Editing a minibinder against an NAD(P)-binding domain-containing protein

The target is an NAD(P)-binding domain-containing protein, possibly a single domain of it: MKIALVGAHGKVGRLLVPILVDHDAAVTGIVRAEEQLPLVRRLGGEPLLLDVEHSPVDQLTAALGGFDAVVWSAGAGGGDPERTYAVDRDAASRTMDAAAAAGVSRYLMVSWIGSVPDHGVDPDSSFFAYADAKLAADDHLRGTDLDWTILGPGTLTDDDPTGAIRVVGDGADGLDGADDVPGGAASQVSRADVAMVVAQAVRTPATVGRFVRFTAGDTPILEALDR

The starting binder is an 80-residue minibinder: MSRRERIIERERRRFERILREIIRLALYLYDRSKEGSPEERKFYRDLIRKLQVLYMRFRRFYDALFDEEEEEDEDDYWDY

At the outset, two binder helices lie across a site that mixes oily and acidic surfaces. Binder M56 sits among target I19, P161, A192 and M196. Nearby, target D22 forms salt bridges with binder R20 and R59 and a hydrogen bond with binder Y55, while target D160 and E223 pair with other binder arginines. The binder's tail, rich in acidic and aromatic residues, reaches target R32, R42, Y130, L156 and R191.

All structures and binding effects here are computed by a model rather than measured. Each mutant is compared with its parent, the best design so far.

1. Q: Would R to I at position 49 strengthen the binder's predicted grip on the target? A: Yes, the model favors it. On the binder's second helix, R49 hydrogen bonds to the backbone of target T162 and rests against G163 and P220. Isoleucine keeps only P220. Elsewhere, binder M56 trades target I19 for D193, and binder W78 meets target Y130. A compact hydrophobic group may suit the proline ring better than a long, charged one. This mutant becomes the parent.

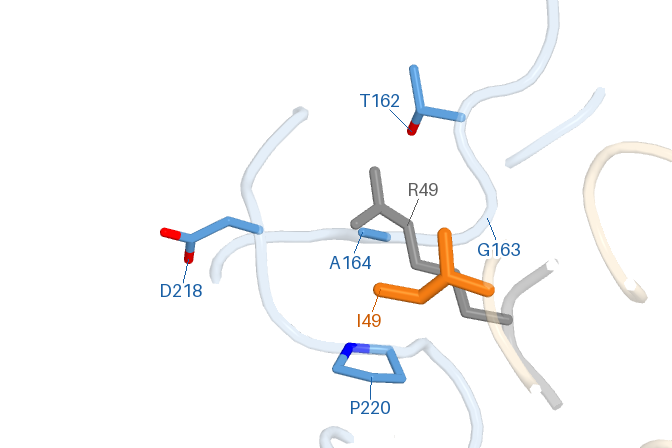
R to I at position 49, with the old side chain in gray, the new one in orange, and target residues including T162, G163 and P220 in blue. In every panel, a dashed line is a polar contact in that particular model; a bond that most other predictions lack is treated as absent in the text.

2. Q: Is predicted binding increased, decreased or unchanged by I to V at position 49? A: Decreased. The parent's I49 leans on target P220, but with valine the model cannot place the binder reliably. Valine is branched like isoleucine and one carbon smaller, so it may lack the reach this contact needs. The parent keeps I49.

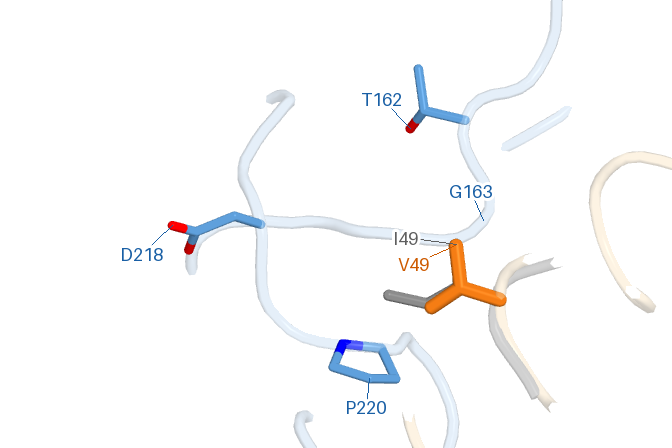
I to V at position 49, laid onto the parent's pose near target T162, G163, D218 and P220.

3. Q: Is M to R at position 56 expected to enhance affinity, reduce it or leave it alone? A: A large reduction is predicted. On the second helix, binder M56 nestles against target P161, A192, D193 and M196, while the mutant has no dependable pose. Although D193 offers an opposite charge, the rest of this patch is nonpolar, and burying arginine there is probably costly. M56 stays.

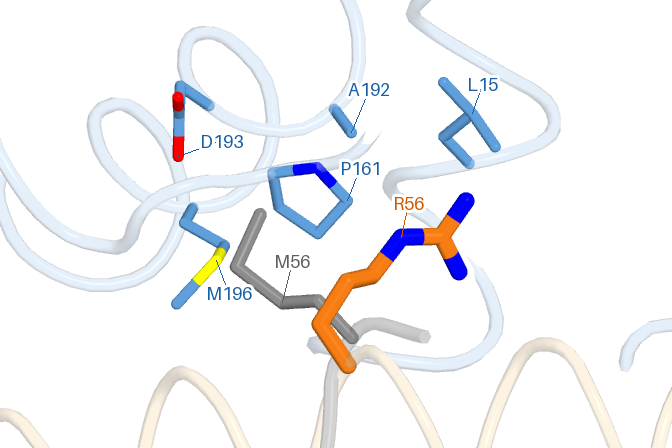
M to R at position 56, among target L15, P161, A192, D193 and M196.

4. Q: Does combining I to K at position 23, D to F at position 67 and D to Y at position 79 give a tighter or looser binder? A: Much looser, by prediction. In the parent, binder I23 touches target D22 and H23, binder D67 has no steady partner, and binder D79 forms a salt bridge with target R191. The mutant cannot be positioned with confidence. Adding a charge at 23 or removing one at 79 could hurt, but the three effects cannot be separated. None of the edits is kept.

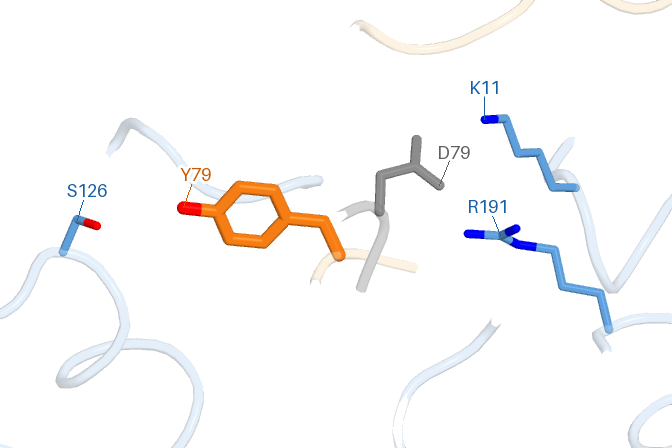
D to Y at position 79, laid onto the parent's pose near target K11, S126 and R191.

5. Q: Would I to V at position 23 strengthen the grip? A: Yes, predicted binding improves greatly. From the first helix, valine touches target D22 and H23 just as isoleucine does. Binder R45 gains a hydrogen bond to the backbone of target D226 and binder Y55 meets target H23, while binder R24 loses its salt bridge to target D24. The smaller side chain may let the helices settle more comfortably. This mutant becomes the parent, carrying V23 and I49.

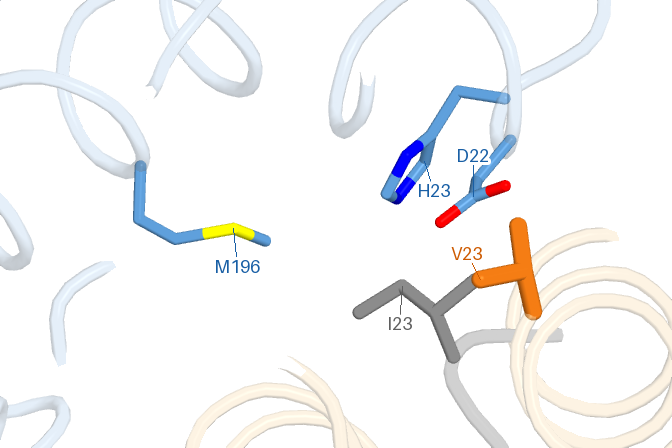
I to V at position 23, beside target D22, H23 and M196.

6. Q: Does R to K at position 20 increase binding, decrease it or leave it unchanged? A: Computed binding is about unchanged. On the first helix, binder R20 both lies against target D22 and forms a salt bridge with it. Lysine retains just the bridge, which suggests that positive charge is the main requirement here. The parent keeps R20.

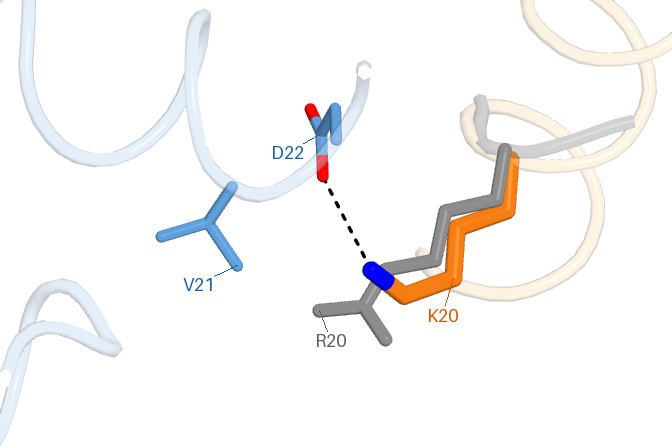
R to K at position 20, beside target V21 and D22.

7. Q: Taken together, are R to F at position 59, E to D at position 68 and E to D at position 70 affinity-enhancing, reducing or neutral? A: Strongly reducing, in the model. Binder R59 rests on target P18 and pairs with D22. In the tail, binder E68 grazes target R42 and binder E70 forms a salt bridge with it. No reliable pose emerges for the mutant. Phenylalanine cannot pair with an acid, and aspartates have less reach than glutamates, so either kind of change could contribute. The parent stands.

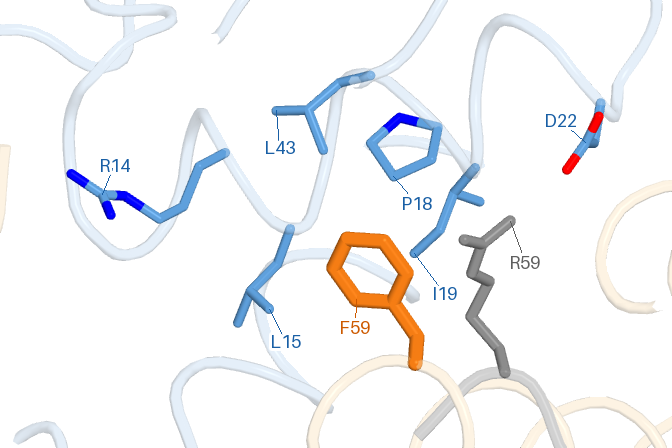
R to F at position 59, with target residues including P18, I19 and D22.

8. Q: Relative to the parent, is the mutant with M to F at position 56 tighter or looser? A: It is predicted to be looser. The ring keeps target P161 and M196 but exchanges G163 and D193 for I19 and A192. The binder shifts, and its R45 loses target L222 and D226, although its R24 regains target D24. A rigid ring may fit this patch less easily than flexible methionine. M56 is retained.

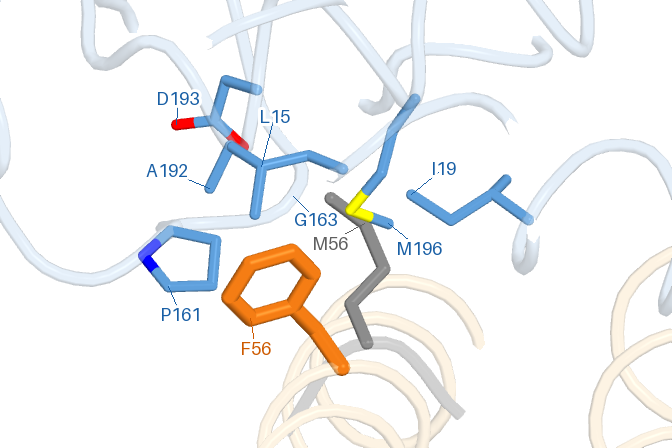
M to F at position 56, with target residues including I19, P161, A192 and M196.

9. Q: Would E to Y at position 70 give a firmer hold on the target? A: No, modelled binding stays roughly where it is. This tail position gives up a salt bridge with target R42, and the tyrosine lies against target R14 instead. Aromatic rings can pack well on arginine, so one contact may offset the other. E70 stays.

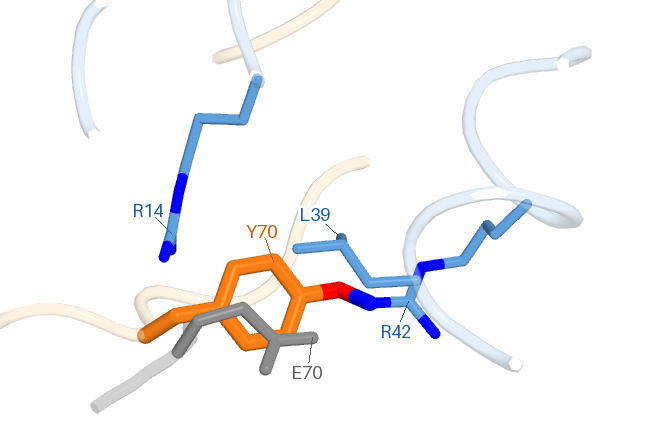
E to Y at position 70, near target R14, L39 and R42.

10. Q: Is binding increased, decreased or unchanged with Y to R at position 77? A: Essentially unchanged, by prediction. The tail's Y77 sits against target G75 and Y130, whereas arginine only brushes target G77. Those ring contacts appear to be dispensable, but the edit brings no clear gain and is not kept.

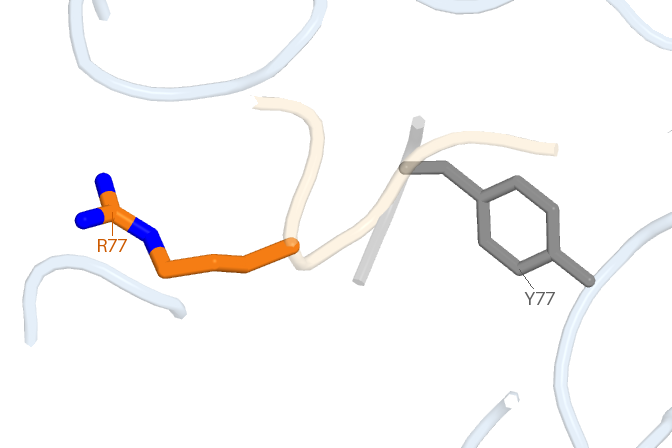
Y to R at position 77, with the parent laid onto the new pose and no target residue close enough to draw.

11. Q: How do I to L at position 48, E to R at position 74 and D to W at position 79 jointly affect affinity? A: They sharply reduce predicted affinity. Binder position 48 touches target L222 either way, and position 74 has no steady partner before or after. W79 reaches target Y130 and L156, where this parent's D79 holds nothing steadily. Binder Y55 and Y80 also gain contacts, but binder R45 loses target L222 and D226. That loss may outweigh the gains, though this mutant cannot show which edit causes it. All three are dropped.

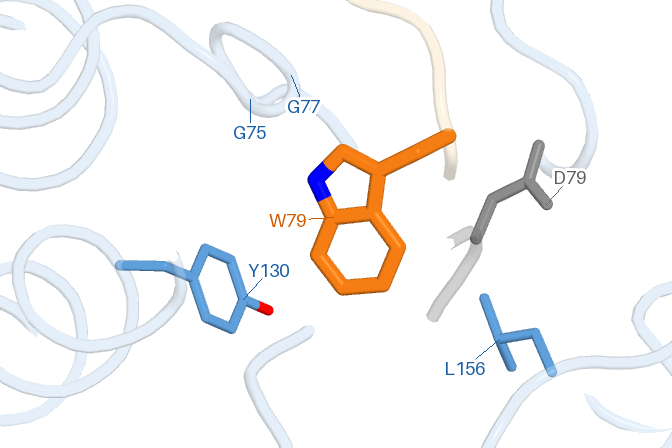
D to W at position 79, with the parent laid onto the new pose near target G75, G77, Y130 and L156.

12. Q: Is the binder tighter or looser with R to L at position 59 plus Y to L at positions 77 and 80? A: Far looser, in the model. Binder L59 still touches target P18 but cannot form the salt bridge to D22. Binder Y77 contacts target G75 and Y130, and binder Y80 contacts target G78, F127 and Y130. Their replacements only skim the target, L77 at G77 and L156, and L80 at A74. The pose moves, and despite some new contacts, binder R45 lets go of target L222 and D226. Lost charge pairing and lost aromatic surface may both matter. The parent is unchanged.

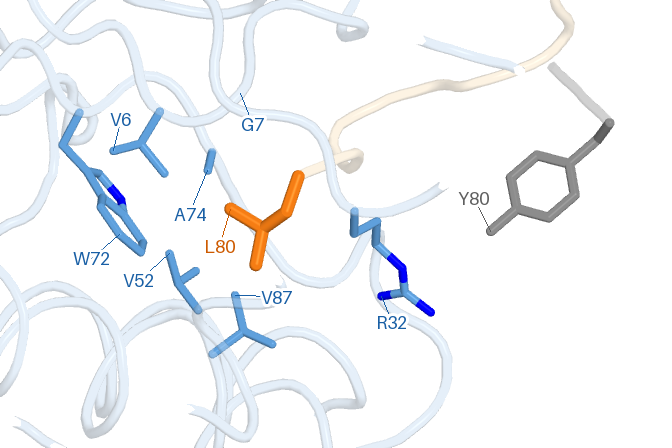
Y to L at position 80, with the parent laid onto the new pose near target residues including R32, W72 and A74.

13. Q: Would Q to N at position 52, Y to F at position 55 and Y to R at position 80 strengthen the grip? A: No, the predicted grip is much weaker. Binder Q52 touches target M196 and hydrogen bonds to Q200. Binder Y55 lies against target I19, D22 and H23, hydrogen bonding to D22, and binder Y80 meets target G78, F127 and Y130. The mutant's placement is uncertain. Asparagine shortens the reach, phenylalanine removes a hydroxyl, and arginine puts a charge in place of a ring, so any of them could be responsible. None carries forward.

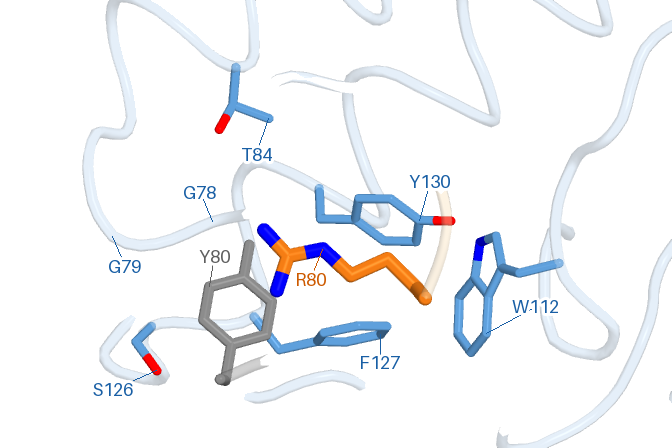
Y to R at position 80, laid onto the parent's pose near target residues including G78, F127 and Y130.

14. Q: Do I to T at position 48, E to R at position 71 and Y to P at position 77 together increase binding, decrease it or leave it unchanged? A: Predicted binding increases. Binder T48 keeps the contact with target L222, and position 71 has no steady partner in either form. P77 gives up target G75 and Y130 and just grazes G77. As the pose shifts, binder R45 settles against target E223, binder R60 hydrogen bonds to the backbone of target D159, and binder Y80 trades target F127 for V110. The benefit may come from this reseating, but no single edit can take the credit. All three join V23 and I49 in the new parent.

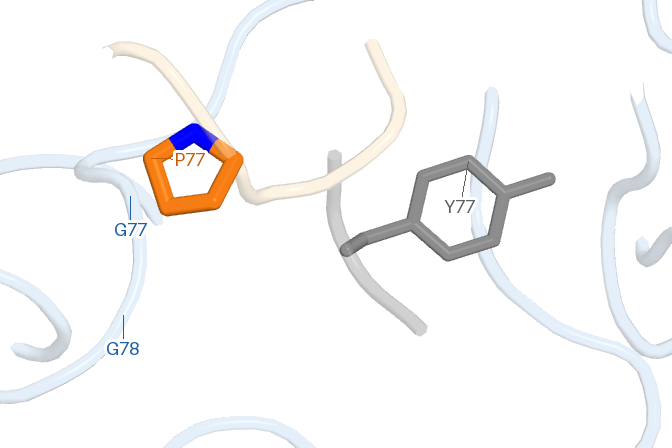
Y to P at position 77, with the parent laid onto the new pose near target G77 and G78.

15. Q: In this parent, is M to F at position 56 affinity-enhancing, reducing or neutral? A: It greatly reduces computed affinity. Phenylalanine again swaps target G163 and D193 for I19 and A192 while keeping P161 and M196. This time binder R60 loses its hydrogen bonds to the backbone of target D158 and D159, and binder I49 loses target E223. In both parents, accommodating the ring seems to cost contacts elsewhere. M56 remains.

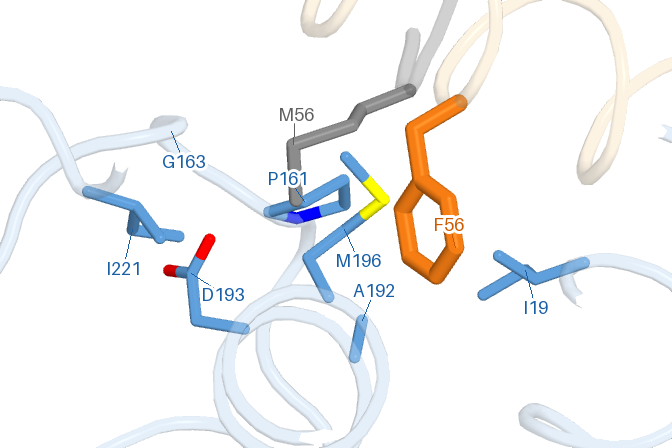
M to F at position 56, with target residues including P161, G163, D193 and M196.

16. Q: Does R to F at position 59, on its own, make a tighter or looser binder? A: A much looser one is predicted. Binder R59 lies on target P18 and forms a salt bridge with D22, whereas the mutant finds no convincing pose. The edit is therefore damaging without any accompanying tail changes, probably because the charge pair is lost. The parent keeps R59.

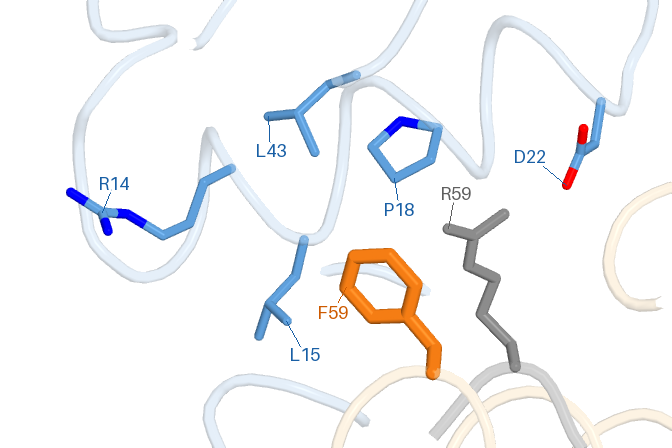
R to F at position 59, with target residues including L15, P18 and D22.

17. Q: Would T to L at position 48 strengthen the binder's hold? A: No, the modelled hold weakens greatly. Both side chains touch target L222, so that contact does not explain the result. Binder R45 no longer packs against target L222 and E223, and binder R20 loses its bridge to target D22. New contacts from binder R24, Y55 and D67 apparently fail to compensate. Both mutants carrying L48 separate R45 from target L222, suggesting that leucine's shape disturbs this neighbor one helical turn away. T48 stays.

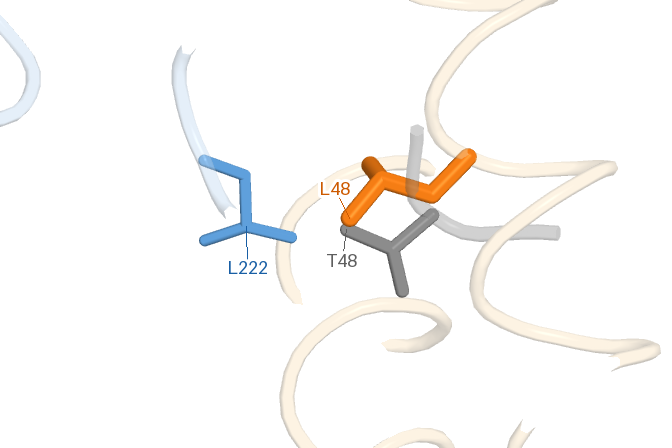
T to L at position 48, beside target L222.

18. Q: In this parent, is binding increased, decreased or unchanged by E to Y at position 70? A: Predicted binding is decreased. Binder E70 now only brushes target R42, and tyrosine makes similarly faint contact with target R14 and L15. Farther away, binder R45 loses target L222 and D226. An edit that is neutral in an earlier parent carries a cost here, perhaps by changing how the helices sit. E70 is kept.

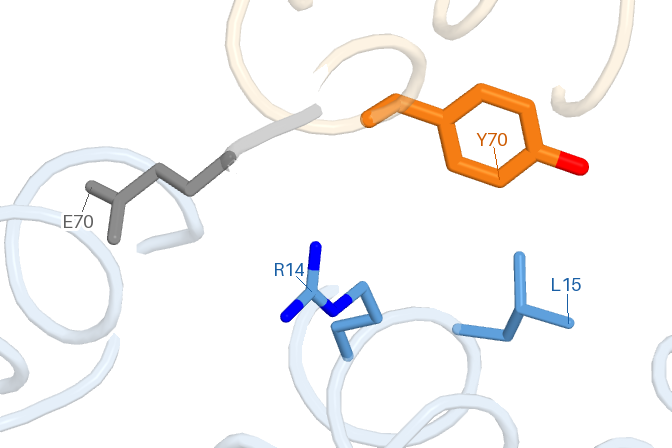
E to Y at position 70, with the parent laid onto the new pose near target R14 and L15.

The best design overall is mutant 14, which carries V23, T48, I49, R71 and P77. It is predicted to bind far better than the start, and its interface is modelled with confidence.

Its sequence is: MSRRERIIERERRRFERILREIVRLALYLYDRSKEGSPEERKFYRDLTIKLQVLYMRFRRFYDALFDEEEREDEDDPWDY

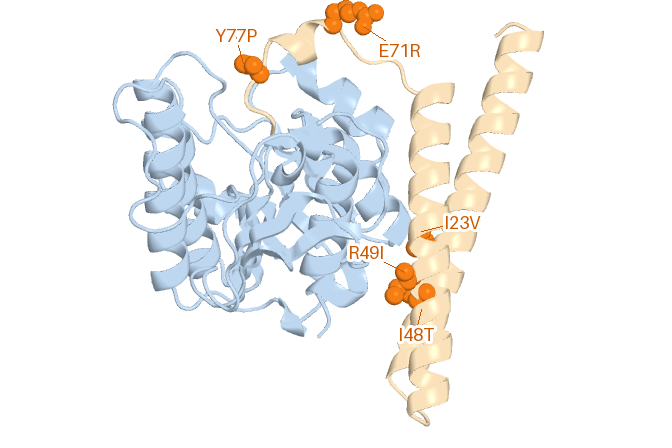
The whole final complex, with the target in pale blue, the binder in pale orange and the side chains that differ from the start as orange spheres.

So what does this target want? The predictions favor carefully sized side chains on the binder's helices: valine at 23 against target D22 and H23, isoleucine at 49 against target P220, L222 and E223, and flexible methionine at 56 between target P161 and M196. Threonine at 48 is favored over leucine beside target L222, although its advantage over isoleucine is not tested alone.

Around that core, the predictions favor positive charges facing the target's acids. Binder R59 pairs with target D22, as does arginine or lysine at binder position 20. Binder R60 holds the target loop from D158 to P161, and binder R45 holds target L222, E223 and D226. R45 is never edited, but its contacts erode in several poorer mutants. The hydrogen bonds of binder Q52 and Y55 and the rings of binder W78 and Y80 near target Y130 also look worth preserving, though no mutant isolates them.

The predictions argue against arginine or phenylalanine at 56, phenylalanine at 59, leucine at 48 and valine at 49. Tail position 77 is more forgiving, but new tail contacts appear to be a poor trade when the second helix gives up its own.